Designing an antibody against a DUF2087 protein

The target is a DUF2087 domain-containing protein from Dermacoccaceae, and the sequence used here may be a single domain of it. The binder is an antibody Fv. Every structure and every verdict on binding comes from computation, and none has been measured.

Target: MTTPLERIVRREPRLATFVHDGRLTRIPRRPAVAAKLYAATAAELTPEVTMSETEINNLLRPIWSDVSTLRRALVDHGHLRRSADGSRYERSDSTGG

Starting design: VH: EVQLLESGGDLIQPGGSLRLSCAASGVTLSDYLMSWVRQAPGKGLEWVSIIYRSGRTYYADSVKGRFTISRDNSKNTLYLQMHSLRAEDTAVYYCARVNVGLVMDVWGKGTTVTVSS VL: DIVMTQSPSFLSASVGDRVTITCRASQGILDFLAWYQQKPGKAPKLLIQAANKLQSGVPSRFSGSGSGTEFTLTISSLQPEDFATYYCQQYDDYPFTFGQGTKVEIK

Backbone model:
């Protein structure tokens, strides 16, 4: 079974420099590299499915230990839409592929 | 079809203030990052500013402290508030939609700002 | 700031010609480079992102190549509607910056 992070690096090989011992060591500082991480992460999410915050966190936890920061970055970069009360999440664009 | 339409460009004296608007149709602006780019007469393109969905912003050094990018999601409109205008701010100002890869994939038609005595 | 330098600044060509425009970055930007086309009195139009990824609806005669500091835009067979000014733009780091442009005119 490939891990989410292994699939992310396969989608975006330049992210390999941020992976050590199967773990993401930091969020890239360069805006375009970070955008690649967020796009590859969003591709792990099921399109057109509404998820709870717990469901999103469980999908993100294998990728980055600070789950809430990663989740908020996906919203901020336009990959996730969040309901007004914060209880529901869904992918906000067609980035699958 | 996605359309971006800028307005608010005018002739103004140095030191003046002006607010540009960018109305969007066929797209929900709150789903995207948005940017302003300007072009002085007969010159090339110059990036001005970007705004993220959270409200996080970045500016070119030439406008930092004088210009403020903002948006009103209820009106589906992007703004550029300009203060302390200078002659070198004379340009056509374009708003642009920024895709998840950080490139500007949809552009408005532009609005002209002329700063002259 | 990352300085983008295009060459040539001006190019005269005939319909059917192969046209190559070069863009050089003052530091490595990987493949975080976009190409835009702008016709007189019009807004720019995105042609290519990520150095070589052609945008939907852009004719296949346009192609991009390069990485690091040296990039090219190629038009394999110039058409009448291709007479325009072309800009490269890096988006590796803020502030984002454009080249000065290359104006392609009919010979």
């Amino acid at each position: 079974m490939t891990t989410p992070l292994e699939r992310i690096v396969r989608r975006e090989p330049r992210l390999a420099t941020f992976v050590h011992d199967g773990r993401l060591t930091r969020i890239p500082r360069r805006p375009a590299v970070a955008a690649k991480l967020y796009a590859a992460t969003a591709a792990e999410l099921t399109p057109e499915v509404t998820m709870s915050e717990t469901e999103i966190n469980n999908l993100l936890r294998p990728i980055w230990s600070d789950v809430s920061t990663l989740r908020r970055a996906l919203v901020d970069h336009g990959h996730l839409r969040r309901s007004a009360d914060g209880s529901r999440y869904e992918r906000s664009d067609s980035t699958g592929g | 079809e996605v359309q971006l339409l800028e307005s608010g460009g005018d002739l103004i004296q140095p030191g003046g203030s002006l607010r540009l608007s960018c109305a969007a149709s066929g797209v929900t602006l709150s789903d995207y990052l948005m940017s302003w780019v300007r072009q002085a007469p007969g010159k090339g393109l110059e990036w001005v500013s970007i705004i993220y969905r959270s409200g996080r912003t970045y500016y070119a050094d030439s406008v930092k402290g004088r210009f403020t990018i903002s948006r009103d999601n209820s009106k589906n409109t992007l703004y550029l508030q300009m203060h302390s205008l200078r002659a070198e701010d004379t340009a056509v100002y374009y708003c642009a939609r920024v895709n998840v890869g950080l490139v500007m994939d949809v552009w408005g038609k532009g609005t002209t700002v002329t700063v002259s005595s | 700031d990352i300085v983008m330098t295009q060459s040539p600044s001006f190019l005269s060509a005939s319909v059917g010609d192969r046209v190559t425009i070069t863009c050089r970055a003052s530091q490595g930007i990987l493949d975080f480079l976009a190409w835009y086309q702008q016709k007189p009195g019009k807004a720019p139009k995105l042609l290519i992102q990520a150095a070589n990824k052609l945008q939907s609806g852009v004719p296949s005669r346009f192609s991009g190549s390069g990485s690091g500091t040296e990039f090219t835009l190629t038009i394999s067979s110039l058409q009448p509607e291709d007479f325009a000014t072309y800009y490269c733009q890096q988006y590796d780091d803020y502030p984002f910056t454009f080249g000065q442009g290359t104006k392609v005119e009919i010979k």

The site has two patches. One is a helical stretch including P31, A32, V33, A35 and K36, with R30 and R14 nearby. The other runs from a helix end at V75, D76 and H77, through a loop at G78 and H79, to R81 on a strand. The light chain and CDR-H3 cover the first, and the heavy-chain loops cover the second.

Binder residues carry H: for the heavy chain or L: for the light, numbered sequentially along each chain, and target residues have no prefix. Each trial edits the reference, the best design so far.

Trial 1 is L:F32W, in CDR-L1, where the phenylalanine lies against R14, A32, V33 and K36. Computed binding goes down sharply. No reliable pose emerges, so there are no new contacts to read. A ring with these close neighbors probably has little room to grow into an indole.

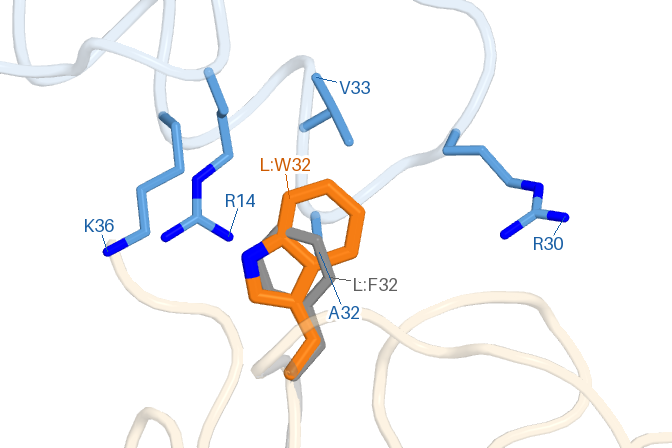
L:F32W laid onto the reference pose near R14, R30, A32, V33 and K36, with the old side chain gray, the new one orange and target residues blue. Dashes in these pictures mark polar contacts in a single prediction; the description keeps to bonds found in a majority of the models.

Trial 2 makes H:Y52H in CDR-H2. The tyrosine rests on D76 and H77. The variant scores below the reference. Histidine still touches D76 and forms a hydrogen bond to it, but no longer reaches H77. The new bond apparently does not repay the loss of the broader ring.

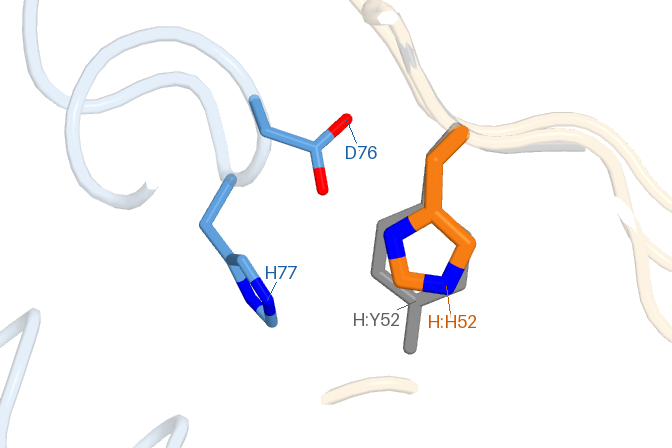
H:Y52H beside D76 and H77.

Trial 3 replaces the same tyrosine over D76 and H77 with a small amide, H:Y52N. The modelled interaction gets much weaker, and the binder's placement becomes uncertain. Asparagine can form hydrogen bonds, but likely offers too little surface to cover these residues.

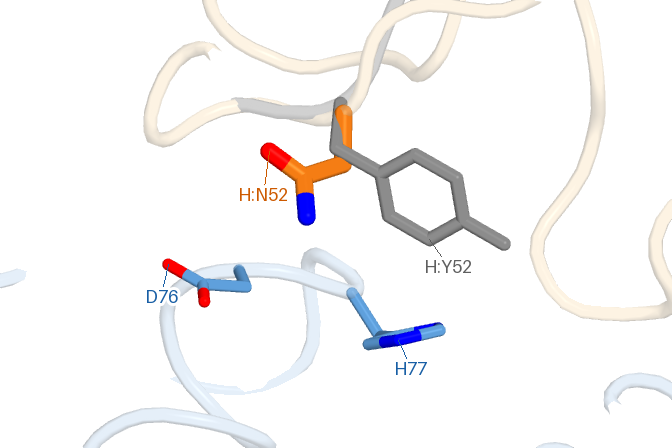
H:Y52N with D76 and H77.

Trial 4, H:Y52L, puts an aliphatic side chain in place of that ring on D76 and H77. The edit is computed to be unfavorable. Leucine touches both residues, so the contacts alone do not explain the drop. Taken together, these substitutions suggest that tyrosine's size and flat face both matter.

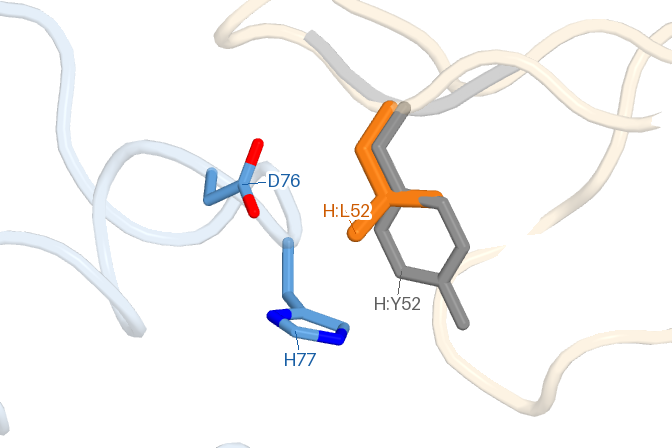
H:Y52L next to D76 and H77.

Trial 5 moves to CDR-H1 with H:L33H, where the leucine sits against H77. It is predicted to destabilize the complex greatly, and yields no dependable pose. A polar, rigid ring may be a poor substitute for a compact nonpolar contact.

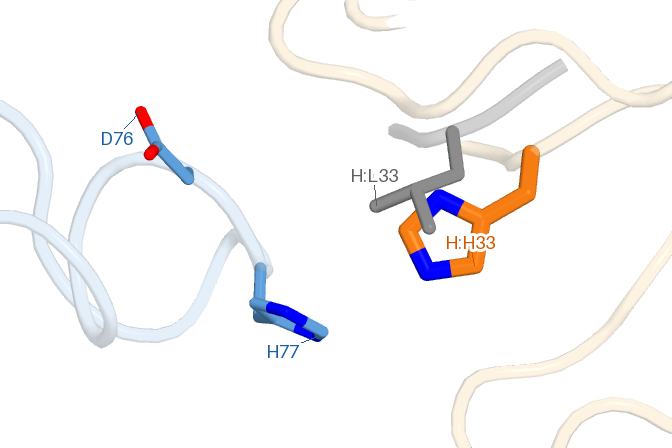
H:L33H near D76 and H77.

In trial 6, H:L33R swaps the leucine on H77 for a long, charged side chain. This scores far below the reference, with no trustworthy model of the complex. Although the acidic D76 is nearby, the position may lack the room or water that arginine needs.

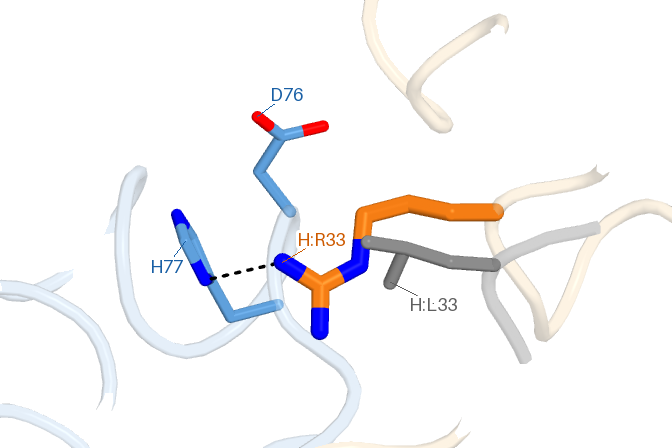
H:L33R alongside D76 and H77.

Trial 7 tries H:L33Y at the same contact with H77. Computed binding drops steeply, and the pose is unresolved. Histidine, arginine and tyrosine are all longer or bulkier than leucine, and more polar. A snug nonpolar space would explain them all, though size and polarity cannot be separated here.

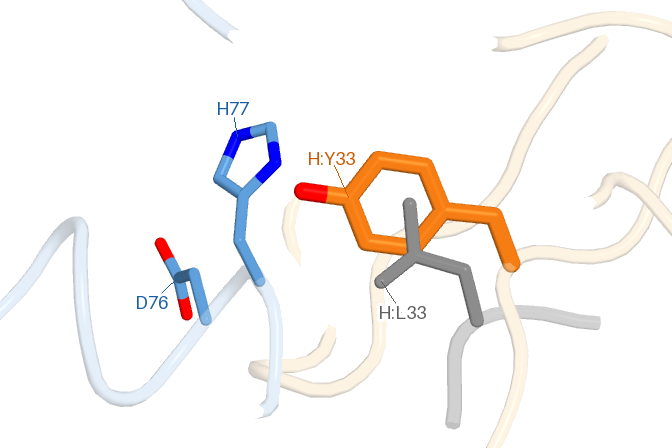
H:L33Y with D76 and H77.

Trial 8 is H:R53F, in CDR-H2. The arginine hydrogen-bonds to the backbone of V75 and L80 and lies along V75, D76 and G78, while its own backbone bonds to D76. The edit is computed to be highly unfavorable, leaving no credible pose. A stiff, broad ring may not fit where a flexible chain does.

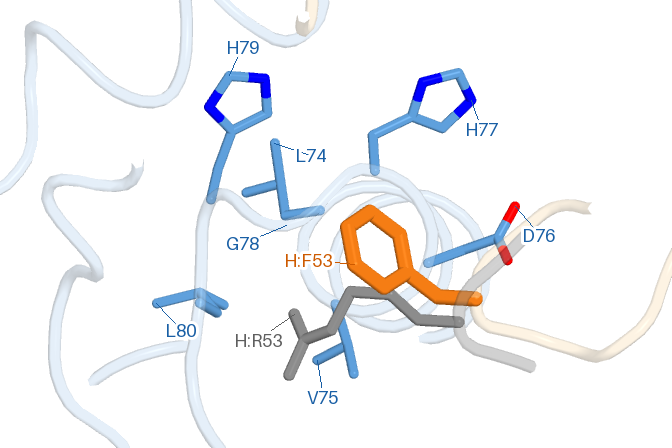
H:R53F beside the target stretch from L74 to L80.

Trial 9 makes H:S54T. The serine touches D76 and hydrogen-bonds to it through both backbone and hydroxyl. Computed binding is essentially unchanged, and the reference stays. Threonine preserves these contacts, and elsewhere the backbone of L:G28 gains a hydrogen bond to R30. Keeping the hydroxyl seems sufficient, with no evident benefit from the added methyl.

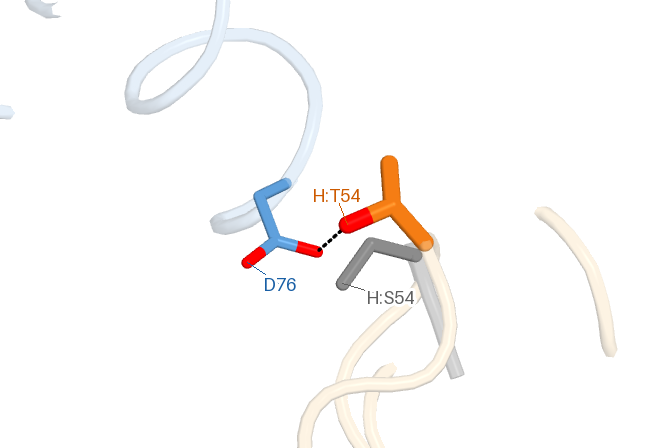
H:S54T next to D76.

Trial 10 is H:L102G, in CDR-H3, where the leucine covers P31 and A35. The modelled interaction weakens greatly, and no pose can be assigned with confidence. Glycine removes the side chain from a nonpolar patch and may also loosen the loop.

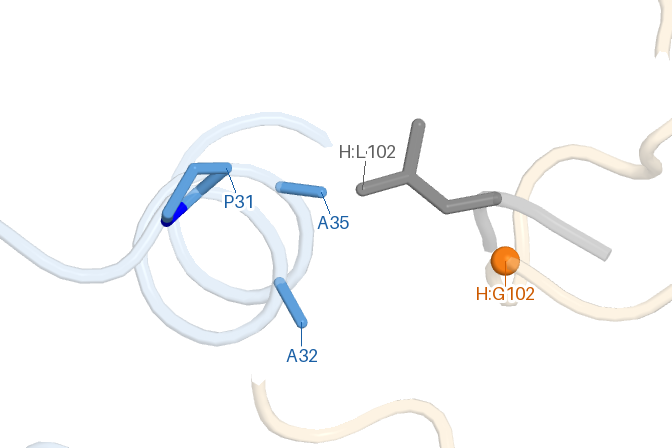
H:L102G near P31, A32 and A35.

Trial 11, H:R53L, returns to the arginine that lies along V75, D76 and G78 and bonds to the V75 and L80 backbone. Computed binding goes up, and this variant becomes the reference. Leucine gives up those side-chain bonds but still touches D76, keeps its backbone bond to it, and adds one to the D76 backbone. Being smaller than arginine or phenylalanine, it may let the loop settle closer. Hydrogen bonds from a long, charged side chain do not always repay the cost of immobilizing it and stripping its water.

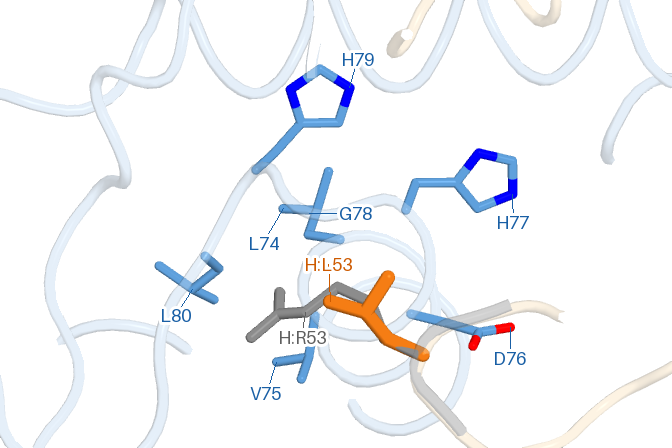
H:R53L with the target residues from L74 to L80.

Trial 12 shortens the leucine over P31 and A35 with H:L102A. The variant scores far below the reference and has no reliable pose. Alanine lacks glycine's unusual flexibility, so lost nonpolar bulk is the likelier explanation for both results.

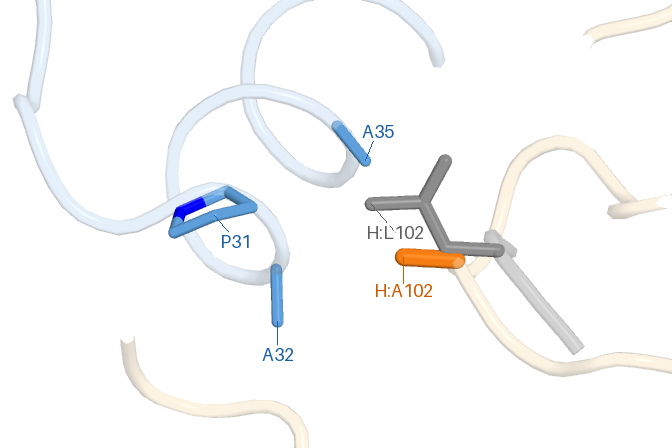
H:L102A beside P31, A32 and A35.

Trial 13 is H:V100T, in CDR-H3, where the valine leans on H79. The edit is predicted to stabilize the complex and is carried forward with H:R53L. Threonine makes the same contact, which leaves the gain unexplained. It exchanges a methyl for a hydroxyl with little change of shape, which might suit a partly exposed spot beside histidine.

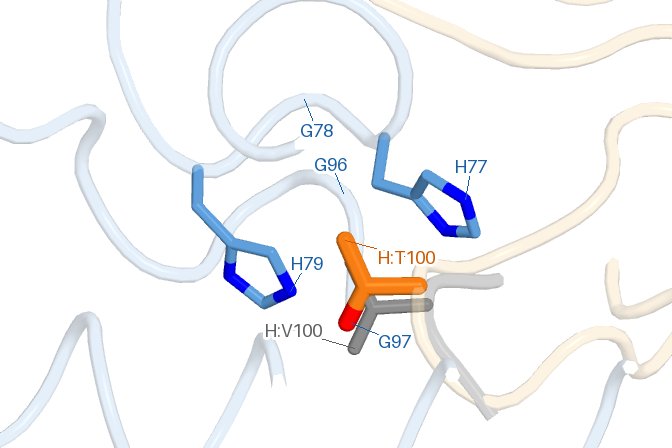
H:V100T near H77, G78, H79, G96 and G97.

Trial 14 makes H:S54D, replacing the serine whose hydroxyl and backbone bond to D76. The modelled interaction becomes far weaker, with no convincing pose. Serine and threonine can donate a side-chain hydrogen bond to D76, whereas aspartate presumably confronts it with a like charge.

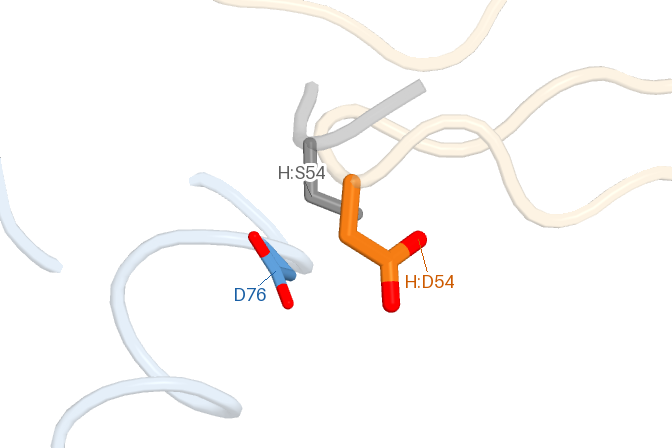
H:S54D with D76.

Trial 15 is H:L53P. The leucine touches D76 and bonds to it through the backbone. Computed binding goes down a long way. Proline still touches D76, but the backbone bonds vanish, as do a hydrogen bond from H:R56 to H77 and a contact between L:D93 and P31. Proline has no amide hydrogen and restricts the backbone, so it likely disturbs the loop and shifts the wider interface.

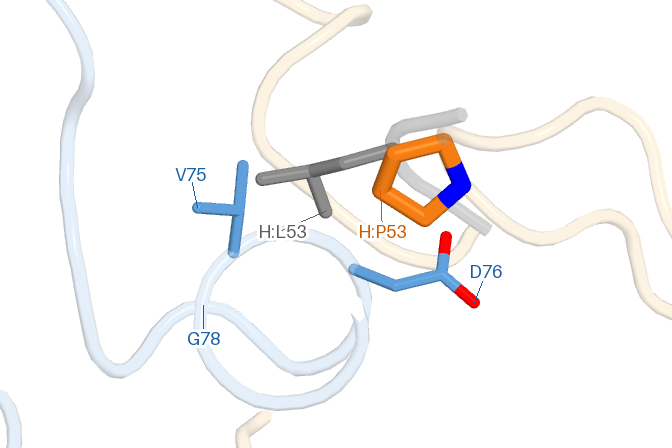
H:L53P near V75, D76 and G78.

Trial 16 makes L:Y94S in CDR-L3, where the tyrosine lies on P31. It is predicted to destabilize the complex severely, and the pose becomes uncertain. Aromatic rings stack well against proline, and serine is probably too small to replace that surface.

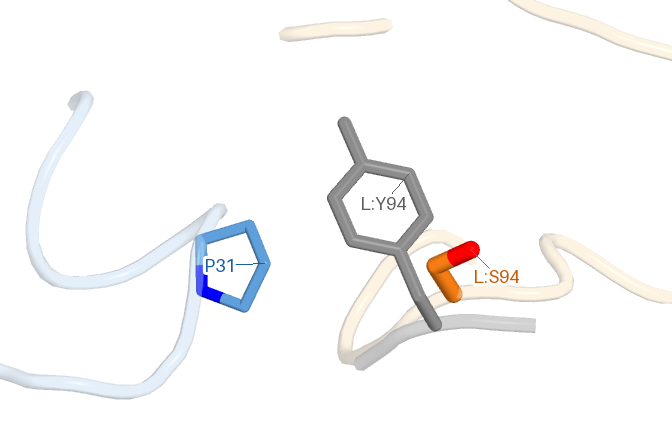
L:Y94S beside P31.

Trial 17 is L:D92V, also in CDR-L3, where the aspartate forms a salt bridge with R30. The variant scores above the reference and takes its place. Valine rests against R30, and its backbone hydrogen-bonds to that of A32. Elsewhere, H:L102 gains contact with A32, and the L:G28 backbone bonds to R30. That last bond also appears with H:S54T without a gain, so it is unlikely to be the whole reason. Closer packing plausibly outweighs a salt bridge that must compete with water.

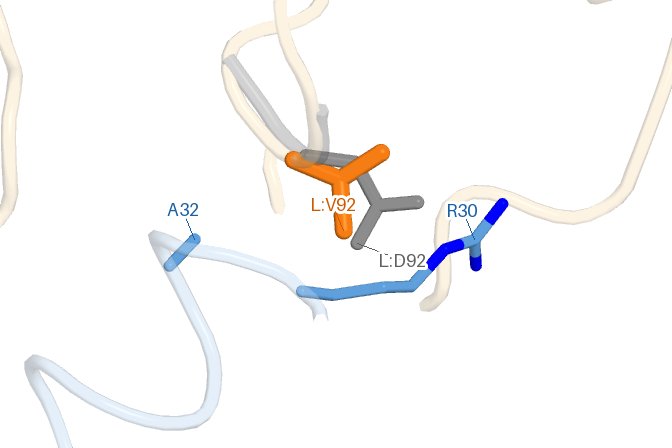
L:D92V with R30 and A32.

The best design overall combines H:R53L, H:V100T and L:D92V. It scores far above the starting design, and its interface is predicted with confidence.

Final design: VH: EVQLLESGGDLIQPGGSLRLSCAASGVTLSDYLMSWVRQAPGKGLEWVSIIYLSGRTYYADSVKGRFTISRDNSKNTLYLQMHSLRAEDTAVYYCARVNTGLVMDVWGKGTTVTVSS VL: DIVMTQSPSFLSASVGDRVTITCRASQGILDFLAWYQQKPGKAPKLLIQAANKLQSGVPSRFSGSGSGTEFTLTISSLQPEDFATYYCQQYVDYPFTFGQGTKVEIK

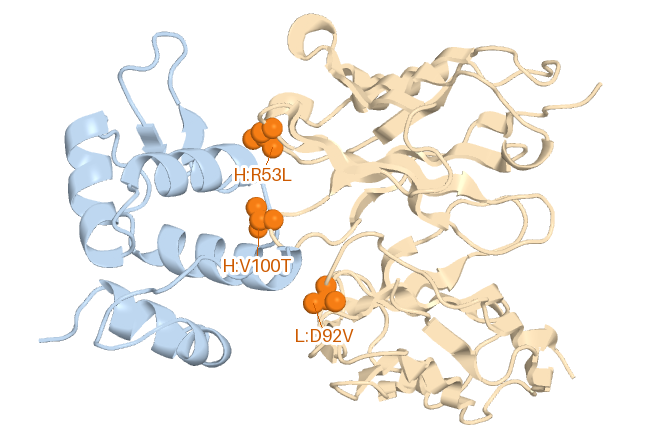
The whole final complex, with the target pale blue, the binder pale orange and the side chains that differ from the start as orange spheres.

Around P31, A32 and A35, the predictions favor close nonpolar cover: leucine at H:102, tyrosine at L:94, phenylalanine at L:32, and valine over aspartate at L:92, against R30. Around D76 and H77, they favor leucine at H:33, tyrosine at H:52, leucine with a backbone free to hydrogen-bond at H:53, and serine or threonine at H:54. Threonine is preferred to valine at H:100, beside H79. Salt bridges from H:D31 to R81, H:R56 to D76 and L:D31 to R14 remain in the model, though no trial tests them.

The predictions argue against shrinking H:Y52, H:L102 or L:Y94, enlarging L:F32, and placing bulky polar groups at H:33. They also disfavor phenylalanine or proline at H:53 and a negative charge facing D76 at H:54.